# Side-chain replacements in a nanobody against a Thermofilum UPF0147 protein

The starting design was a 118-residue nanobody (VHH) set against the helices and N-terminal tail of its target, the UPF0147 protein ENM88_06095 from Thermofilum.

Target: MAEMPIQIRQALELLKQIADDRGVPRNIRRVATESIEVLLDPKMSPGLKAATVISKLDEVSMDPNTPLFARTKIWQVTSLLEQVKDM

Starting nanobody: EVQLVESGGGLVQPGGSLRLSCTASGMISNFYLMGWYRQAPGNQRELAATISSGGETTYADSVKGRFTISRDKNTVYLQMNSLKPEDTAVYYCHLFFSVRPGTVADYWGQGTQVTVSS

Predicted starting complex, target first:
């Protein structure tokens, strides 16, 4: 039985916090929601999920309007997902 | 509207077994992660086990080898073997679910008491 990496589970929690936080700009909350959908996609391998979400999060990390607390959570998500491998 | 119906808790002696079930009604997509968290008195709610729509599982280290999560359609089962007093907690079914593109939510069950008497 295939295992979901704990890092993906932890990333889901952090991304949900971003998506639910009205203090986070709407475009960033939308990227968080899209990232959750990627991590939940049954057709994607763990490594593909991680790479796709990291790519989406790189886009928002360039946004100067991203609040510091949101950047901290984004960094935490990226750090977790960089540990995810398909093999 | 998603609704979670939990069953299977109770009182058991150490070394015993219980089987929890949780049925999610109203799920219209297969973008989900479902399972159980547990909360002992005075502690924070913690992960016990989850399973994705693709069948991928995650277990807390404290339950690996003793708990088995499985899925049949929109019902998830947790087989809990070799139960210890430390497993005593309220077990909450949890569903992390994309209702439709752009909309994600999580849902919690009412909680099921599991008591392992020492």
């Amino acid at each position: 039985m295939a295992e979901m990496p704990i890092q993906i589970r932890q990333a889901l929690e952090l991304l949900k916090q971003i998506a639910d936080d009205r203090g986070v700009p709407r475009n960033i909350r939308r990227v968080a929601t899209e990232s959750i959908e990627v991590l939940l996609d049954p057709k994607m391998s763990p490594g593909l999920k991680a790479a796709t979400v990291i790519s989406k999060l790189d886009e928002v990390s360039m946004d100067p309007n991203t609040p510091l607390f949101a950047r901290t959570k984004i960094w935490q998500v990226t750090s977790l997902l960089e540990q995810v491998k398909d093999m | 509207e998603v609704q979670l119906v939990e069953s299977g808790g109770g009182l058991v002696q150490p070394g015993g077994s219980l089987r929890l079930s949780c049925t999610a009604s109203g799920m219209i997509s297969n973008f989900y992660l479902m399972g159980w968290y547990r909360q002992a008195p005075g502690n924070q709610r913690e992960l016990a086990a989850t399973i994705s729509s693709g069948g991928e599982t995650t277990y807390a280290d404290s339950v690996k080898g003793r708990f088995t999560i499985s899925r049949d359609k929109n019902t998830v089962y947790l087989q809990m073997n070799s139960l210890k007093p430390e497993d005593t907690a309220v077990y909450y079914c949890h569903l992390f679910f994309s209702v439709r593109p752009g909309t994600v939510a999580d849902y919690w069950g009412q909680g099921t008491q599991v008591t392992v008497s020492s």

All structures and changes in binding were predicted by computation, and none was checked by experiment. Numbering runs sequentially along each chain and follows no antibody scheme.

CDR1 lay against target L40, D41 and P42, while CDR2 paired with the backbone of the target's tail. CDR3 covered a helical surface including target K16, T33 and I36, and framework residue Y37 hydrogen-bonded to target R9 and E13. Each mutant was built from, and compared with, the best design so far, called the reference.

## 1. G55D

G55 in CDR2 only grazed target M1 and A2. Grafting G55D onto the reference improved its predicted grip, and the replacement was kept. The aspartate rested against target M1, while binder Y37 lost its bond to target E13. These changes did not clearly explain the gain.

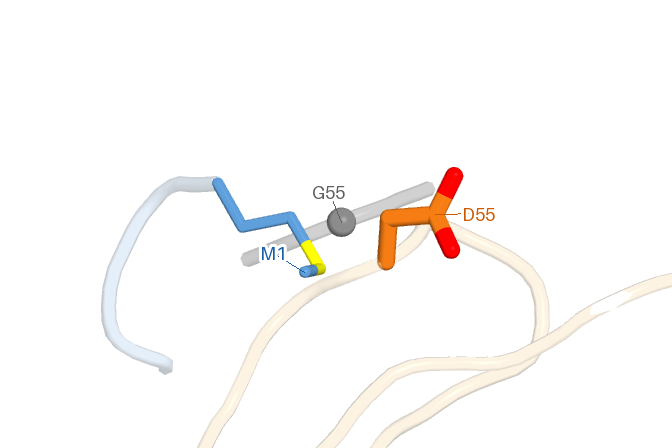
G55D beside target M1, with the old side chain gray, the new one orange and target residues blue. The close-ups each come from a single predicted structure, whose polar contacts are dashed; some don't hold up in repeat predictions, and the text doesn't count them.

## 2. L33F and S98R

L33 in CDR1 touched target R9, and S98 in CDR3 hydrogen-bonded to target E37. This mutant was predicted to bind far more loosely and was dropped. The pose shifted: F33 spread across target M4, R9, L12 and L40, R98 found no lasting partner, and binder E56 lost its salt bridge to target K49. Either larger side chain could have displaced the nanobody.

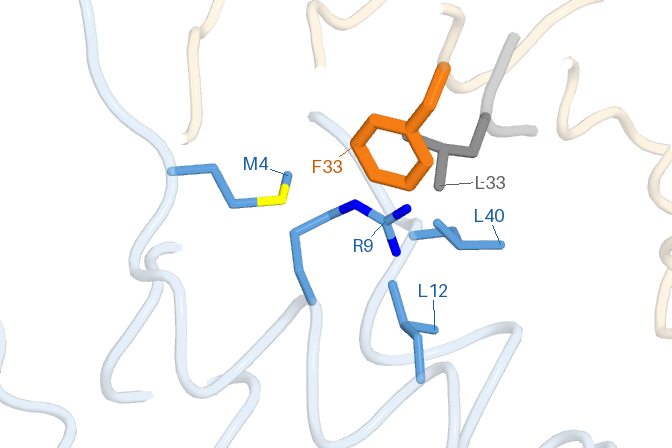
L33F with target M4, R9, L12 and L40.

## 3. F31R

F31 in CDR1 lay against target E37, L40 and D41. The predicted effect of F31R was stronger binding, and the mutant became the reference. Arginine retained those contacts, adding a hydrogen bond to the backbone of target E37 and a salt bridge with D41. A long, positive side chain probably suited this acidic patch better than an aromatic ring.

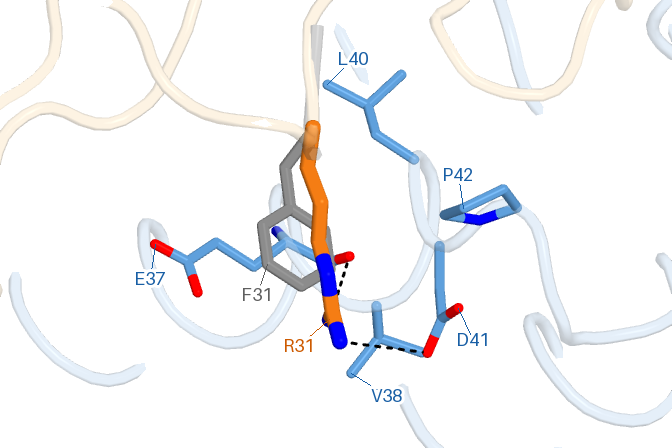
F31R with target E37, V38, L40, D41 and P42.

## 4. G54L and S98N

G54 in CDR2 brushed target P42, and binder S98 bonded to target E37. Adding G54L and S98N greatly loosened the computed grip, so neither was kept. No reliable pose emerged. Crowding at either site was plausible, but there were no contacts to interpret.

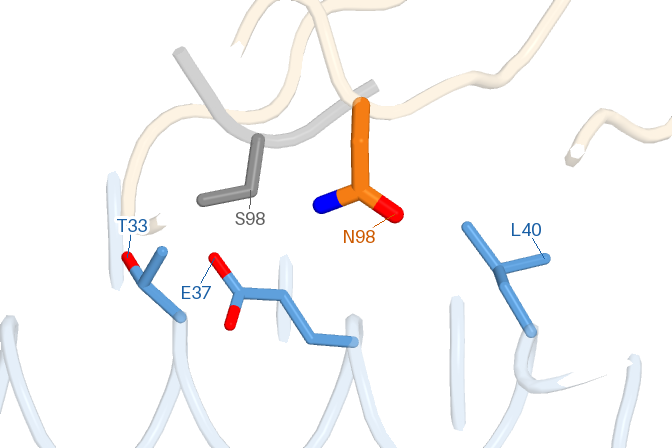
S98N with target T33, E37 and L40.

## 5. L33F and G102D

Binder L33 touched target R9, while the backbone of G102 in CDR3 hydrogen-bonded to target T33. The prediction was a far looser binder, and the reference stood. D102 formed salt bridges with target R26 and R29, and F33 reached target L12 and L40, but binder S53, P101 and V104 lost contacts. New salt bridges thus did not guarantee a gain. L33F had now appeared in two poor mutants, although never alone.

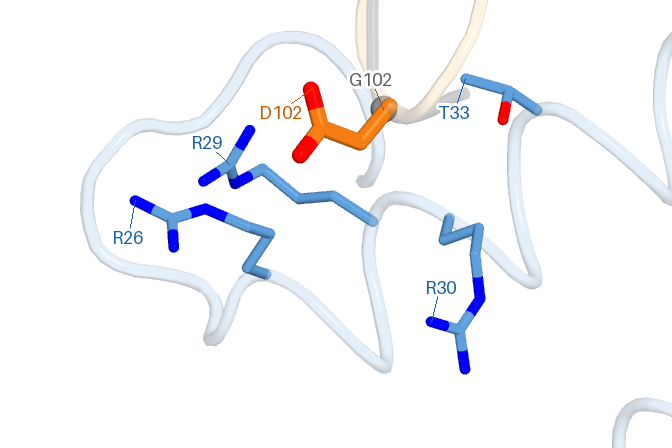
G102D with target R26, R29, R30 and T33.

## 6. T58L and S98V

T58 in CDR2 scarcely reached target M4 and R9, and binder S98 still bonded to target E37. The expected effect of T58L with S98V was stronger binding, and both were carried forward. L58 leaned on target R9, while V98 gave up the hydrogen bond and nestled against target T33, I36 and E37. Better nonpolar packing probably helped, though the contribution of each replacement was not separated.

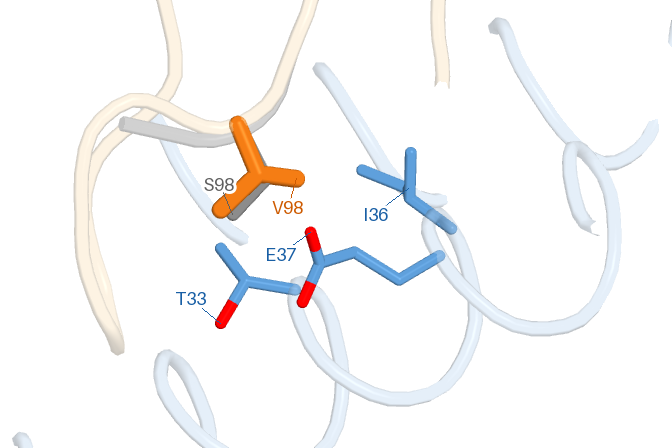
S98V with target T33, I36 and E37.

## 7. R31K

Binder R31 held the backbone of target E37 and formed a salt bridge with D41. Introducing R31K left the predicted grip about the same, and arginine stayed. Lysine lost both bonds but still lay along target E37, L40 and D41. Length and positive charge may have mattered more than exact bonding geometry.

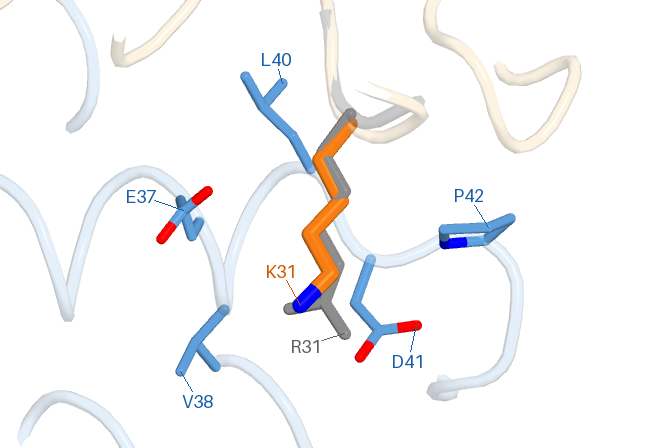
R31K with target E37, V38, L40, D41 and P42.

## 8. R31K and D55G

Binder R31 engaged target E37, L40 and D41, whereas binder D55 now only skimmed target M1 and A2. The double mutant was predicted to be on par with the reference and was not adopted. K31 sat as before, G55 hardly met the tail, and binder L33 gained contact with target L12. Despite its earlier benefit, aspartate seemed dispensable in this background.

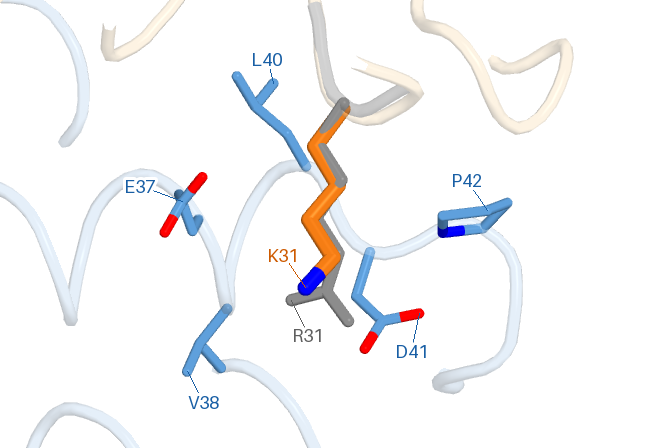
R31K in the double mutant, with target E37, V38, L40, D41 and P42.

## 9. S52E

S52 in CDR2 made only marginal contact with target M4 and L40. With S52E, modelled binding was neither stronger nor weaker, so serine remained. Glutamate rested on target M4 and formed a salt bridge with K49. The cost of removing water from the charges may have offset their attraction.

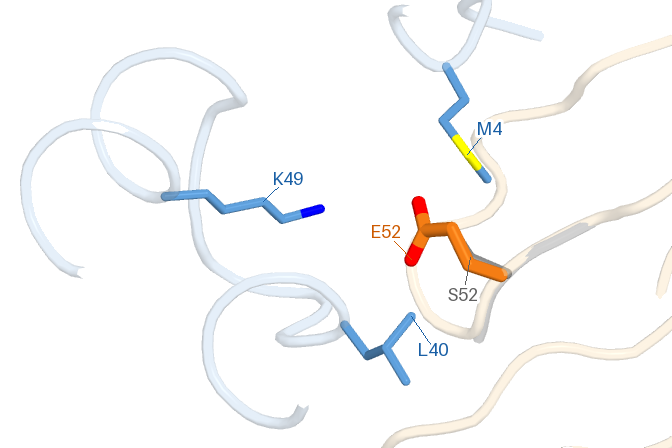
S52E with target M4, L40 and K49.

## 10. G54V

Binder G54 lay just within reach of target P42. Placing G54V in the reference loosened its predicted grip, and glycine was retained. Valine made fuller contact with the proline, so the contacts alone did not explain the loss. The loop may have needed a backbone shape that glycine adopts more easily.

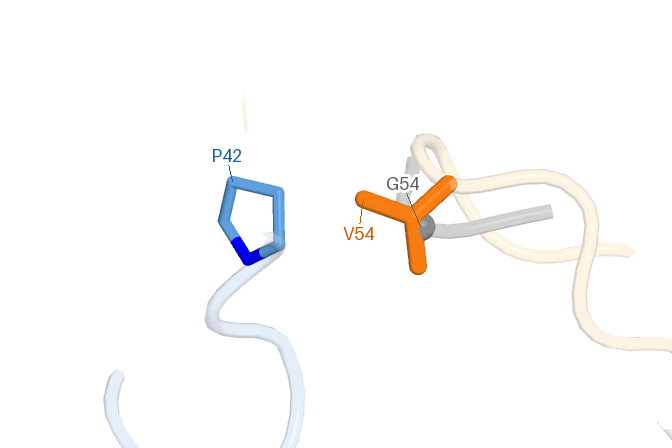
G54V beside target P42.

## 11. R100K

R100 in CDR3 only grazed target T33. The R100K mutant was computed to bind about as well as the reference, which stood. Lysine was equally peripheral, suggesting that the arginine side chain contributed little.

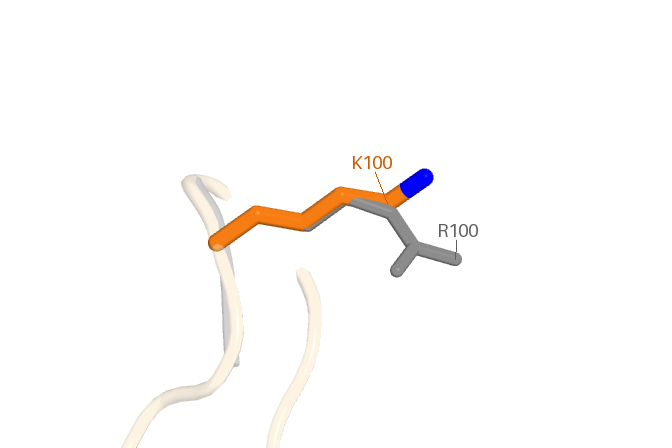
R100K, with no target residue close enough to be drawn.

## 12. D55N

Binder D55 sat at the fringe of target M1 and A2. D55N had no clear effect on predicted binding and was not kept. Asparagine settled against target M1, and the negative charge appeared unnecessary.

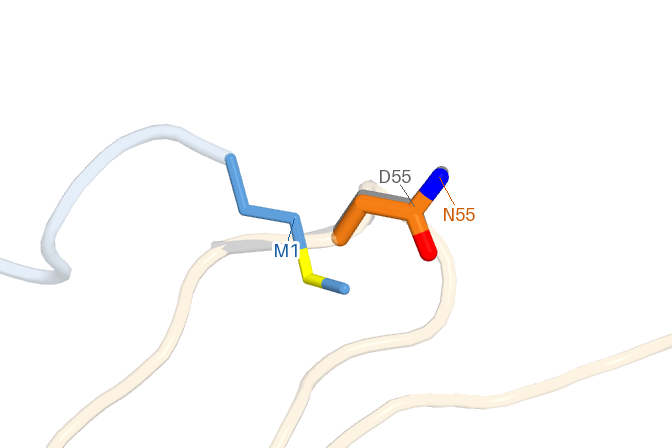
D55N beside target M1.

## 13. R31L and L58T

Binder R31 bonded to target E37 and D41, and binder L58 rested on target R9. Grafting R31L and L58T onto the reference greatly loosened its modelled grip, and both were discarded. L31 touched target E37 and L40 but made neither polar bond. T58 still met target R9 and added a hydrogen bond to the backbone of M4. Losing the charge at position 31 was a plausible cause, although L58T could have contributed.

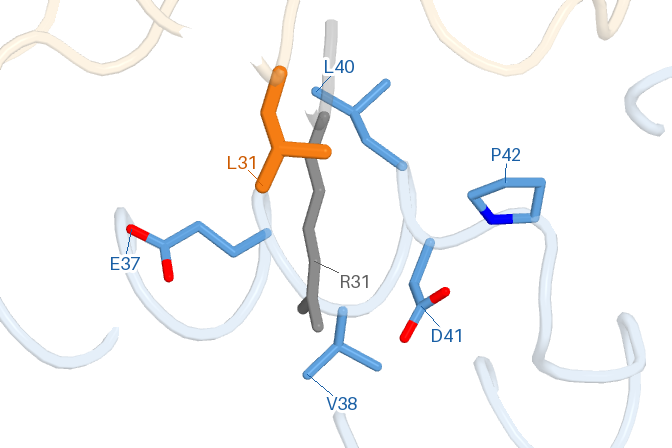
R31L with target E37, V38, L40, D41 and P42.

## 14. V98R

Binder V98 fitted against target T33, I36 and E37. The predicted effect of V98R was far weaker binding, so valine stayed. The mutant could not be placed on the target with confidence. Arginine was probably too large for this site, even with the target's acidic E37 nearby, which might also help explain mutant 2.

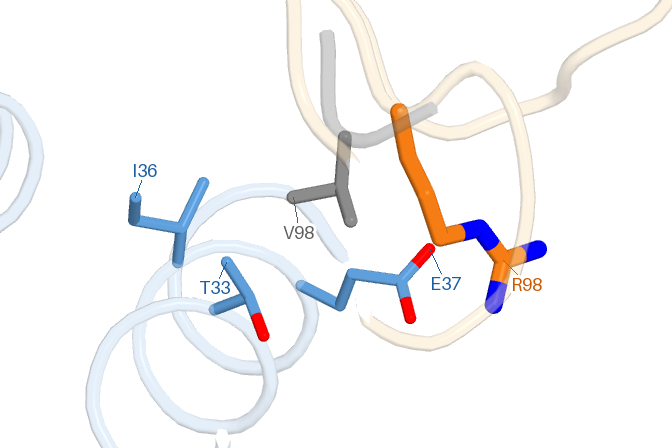
V98R laid onto the earlier design's pose, with target T33, I36 and E37.

## 15. R100E

Binder R100 had little contact beyond a brush with target T33. The R100E mutant was predicted to roughly match the reference and was not adopted. Glutamate likewise stayed at the margin. Tolerance of a reversed charge suggested that this position faced mostly solvent.

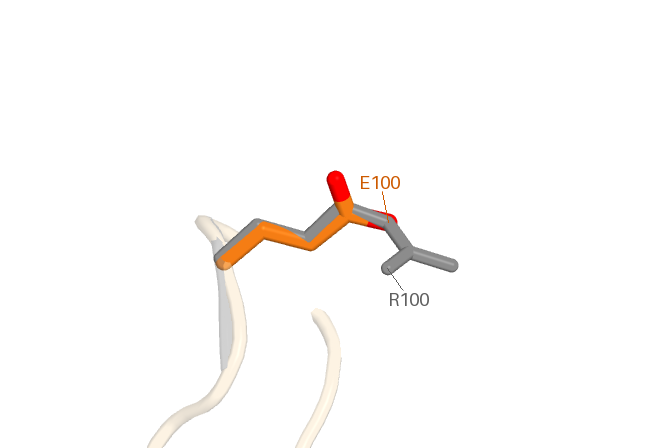
R100E, with no target residue near enough to show.

## 16. Y32F

Y32 in CDR1 scarcely met target L40. Introducing Y32F left the computed grip essentially unchanged, and tyrosine remained. Phenylalanine made the same glancing contact, so the hydroxyl seemed to add little.

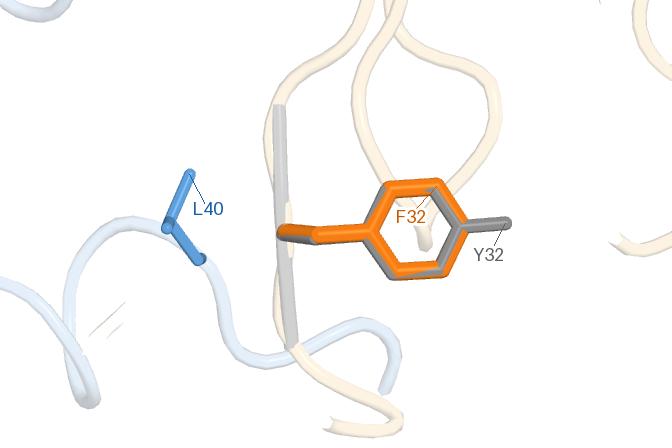
Y32F beside target L40.

## 17. T57Y and L58A

Binder T57 touched target M1 and paired, backbone to backbone, with A2 and M4, while binder L58 lay on target R9. Predicted binding was on par with the reference, which was retained. Y57 preserved the pairing, as might be expected for main-chain bonds, and covered target M1, A2 and E3. A58 nearly lost touch with target R9. Either leucine mattered little or tyrosine compensated for its removal.

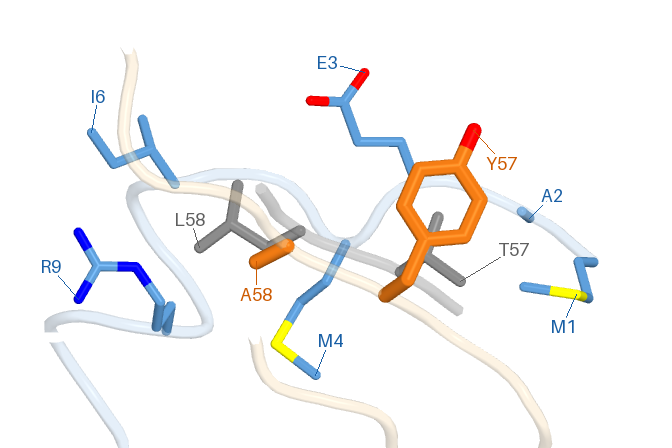
T57Y and L58A with target M1, A2, E3, M4, I6 and R9.

## 18. D55Y

Binder D55 lightly brushed target M1 and A2. The expected effect of D55Y was neither stronger nor weaker binding, and the reference stood. Tyrosine engaged the tail no more closely, again suggesting a permissive position.

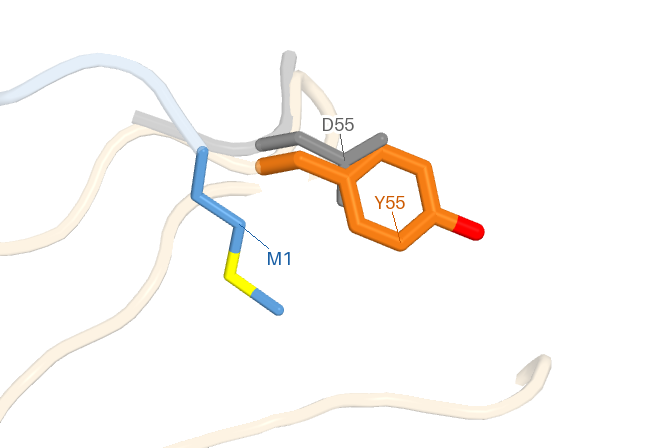
D55Y beside target M1.

## The final design and what the target favors

The best design was mutant 6, carrying F31R, G55D, T58L and S98V. It was predicted to bind far better than the start, with a confidently modelled interface.

Final nanobody: EVQLVESGGGLVQPGGSLRLSCTASGMISNRYLMGWYRQAPGNQRELAATISSGDETLYADSVKGRFTISRDKNTVYLQMNSLKPEDTAVYYCHLFFVVRPGTVADYWGQGTQVTVSS

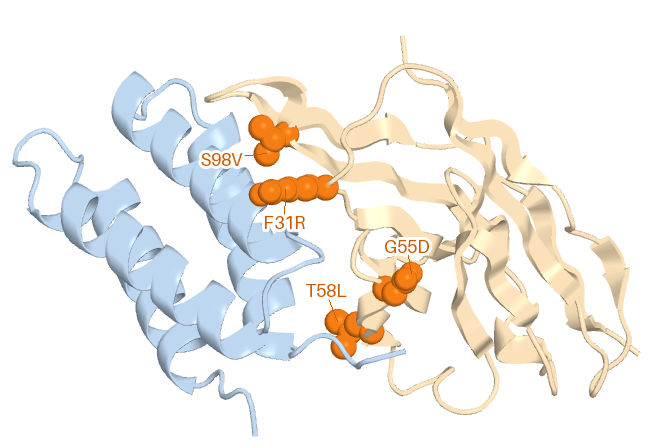
The final complex, with the target pale blue, the binder pale orange and side chains that differ from the start as orange spheres.

The predictions favored a long, positive side chain, arginine or lysine, at binder position 31, facing target E37 and D41. At position 98 they favored compact, nonpolar valine against target T33, I36 and E37, and at position 54 they favored glycine. Leucine at 58 covered target R9, although alanine served alongside binder Y57.

The modelled interface also rested on backbone pairing between binder position 57 and the target's tail, a hydrogen bond from binder Y37 to target R9, and salt bridges from binder E56 and D106 to target K49 and K16, respectively. Binder positions 32, 52, 55 and 100 tolerated the replacements tried in the final design.

The predictions argued against arginine at binder position 98 and valine at 54. L33F, G54L, S98N, G102D and the R31L and L58T pair also warranted caution, though each was seen only in double mutants.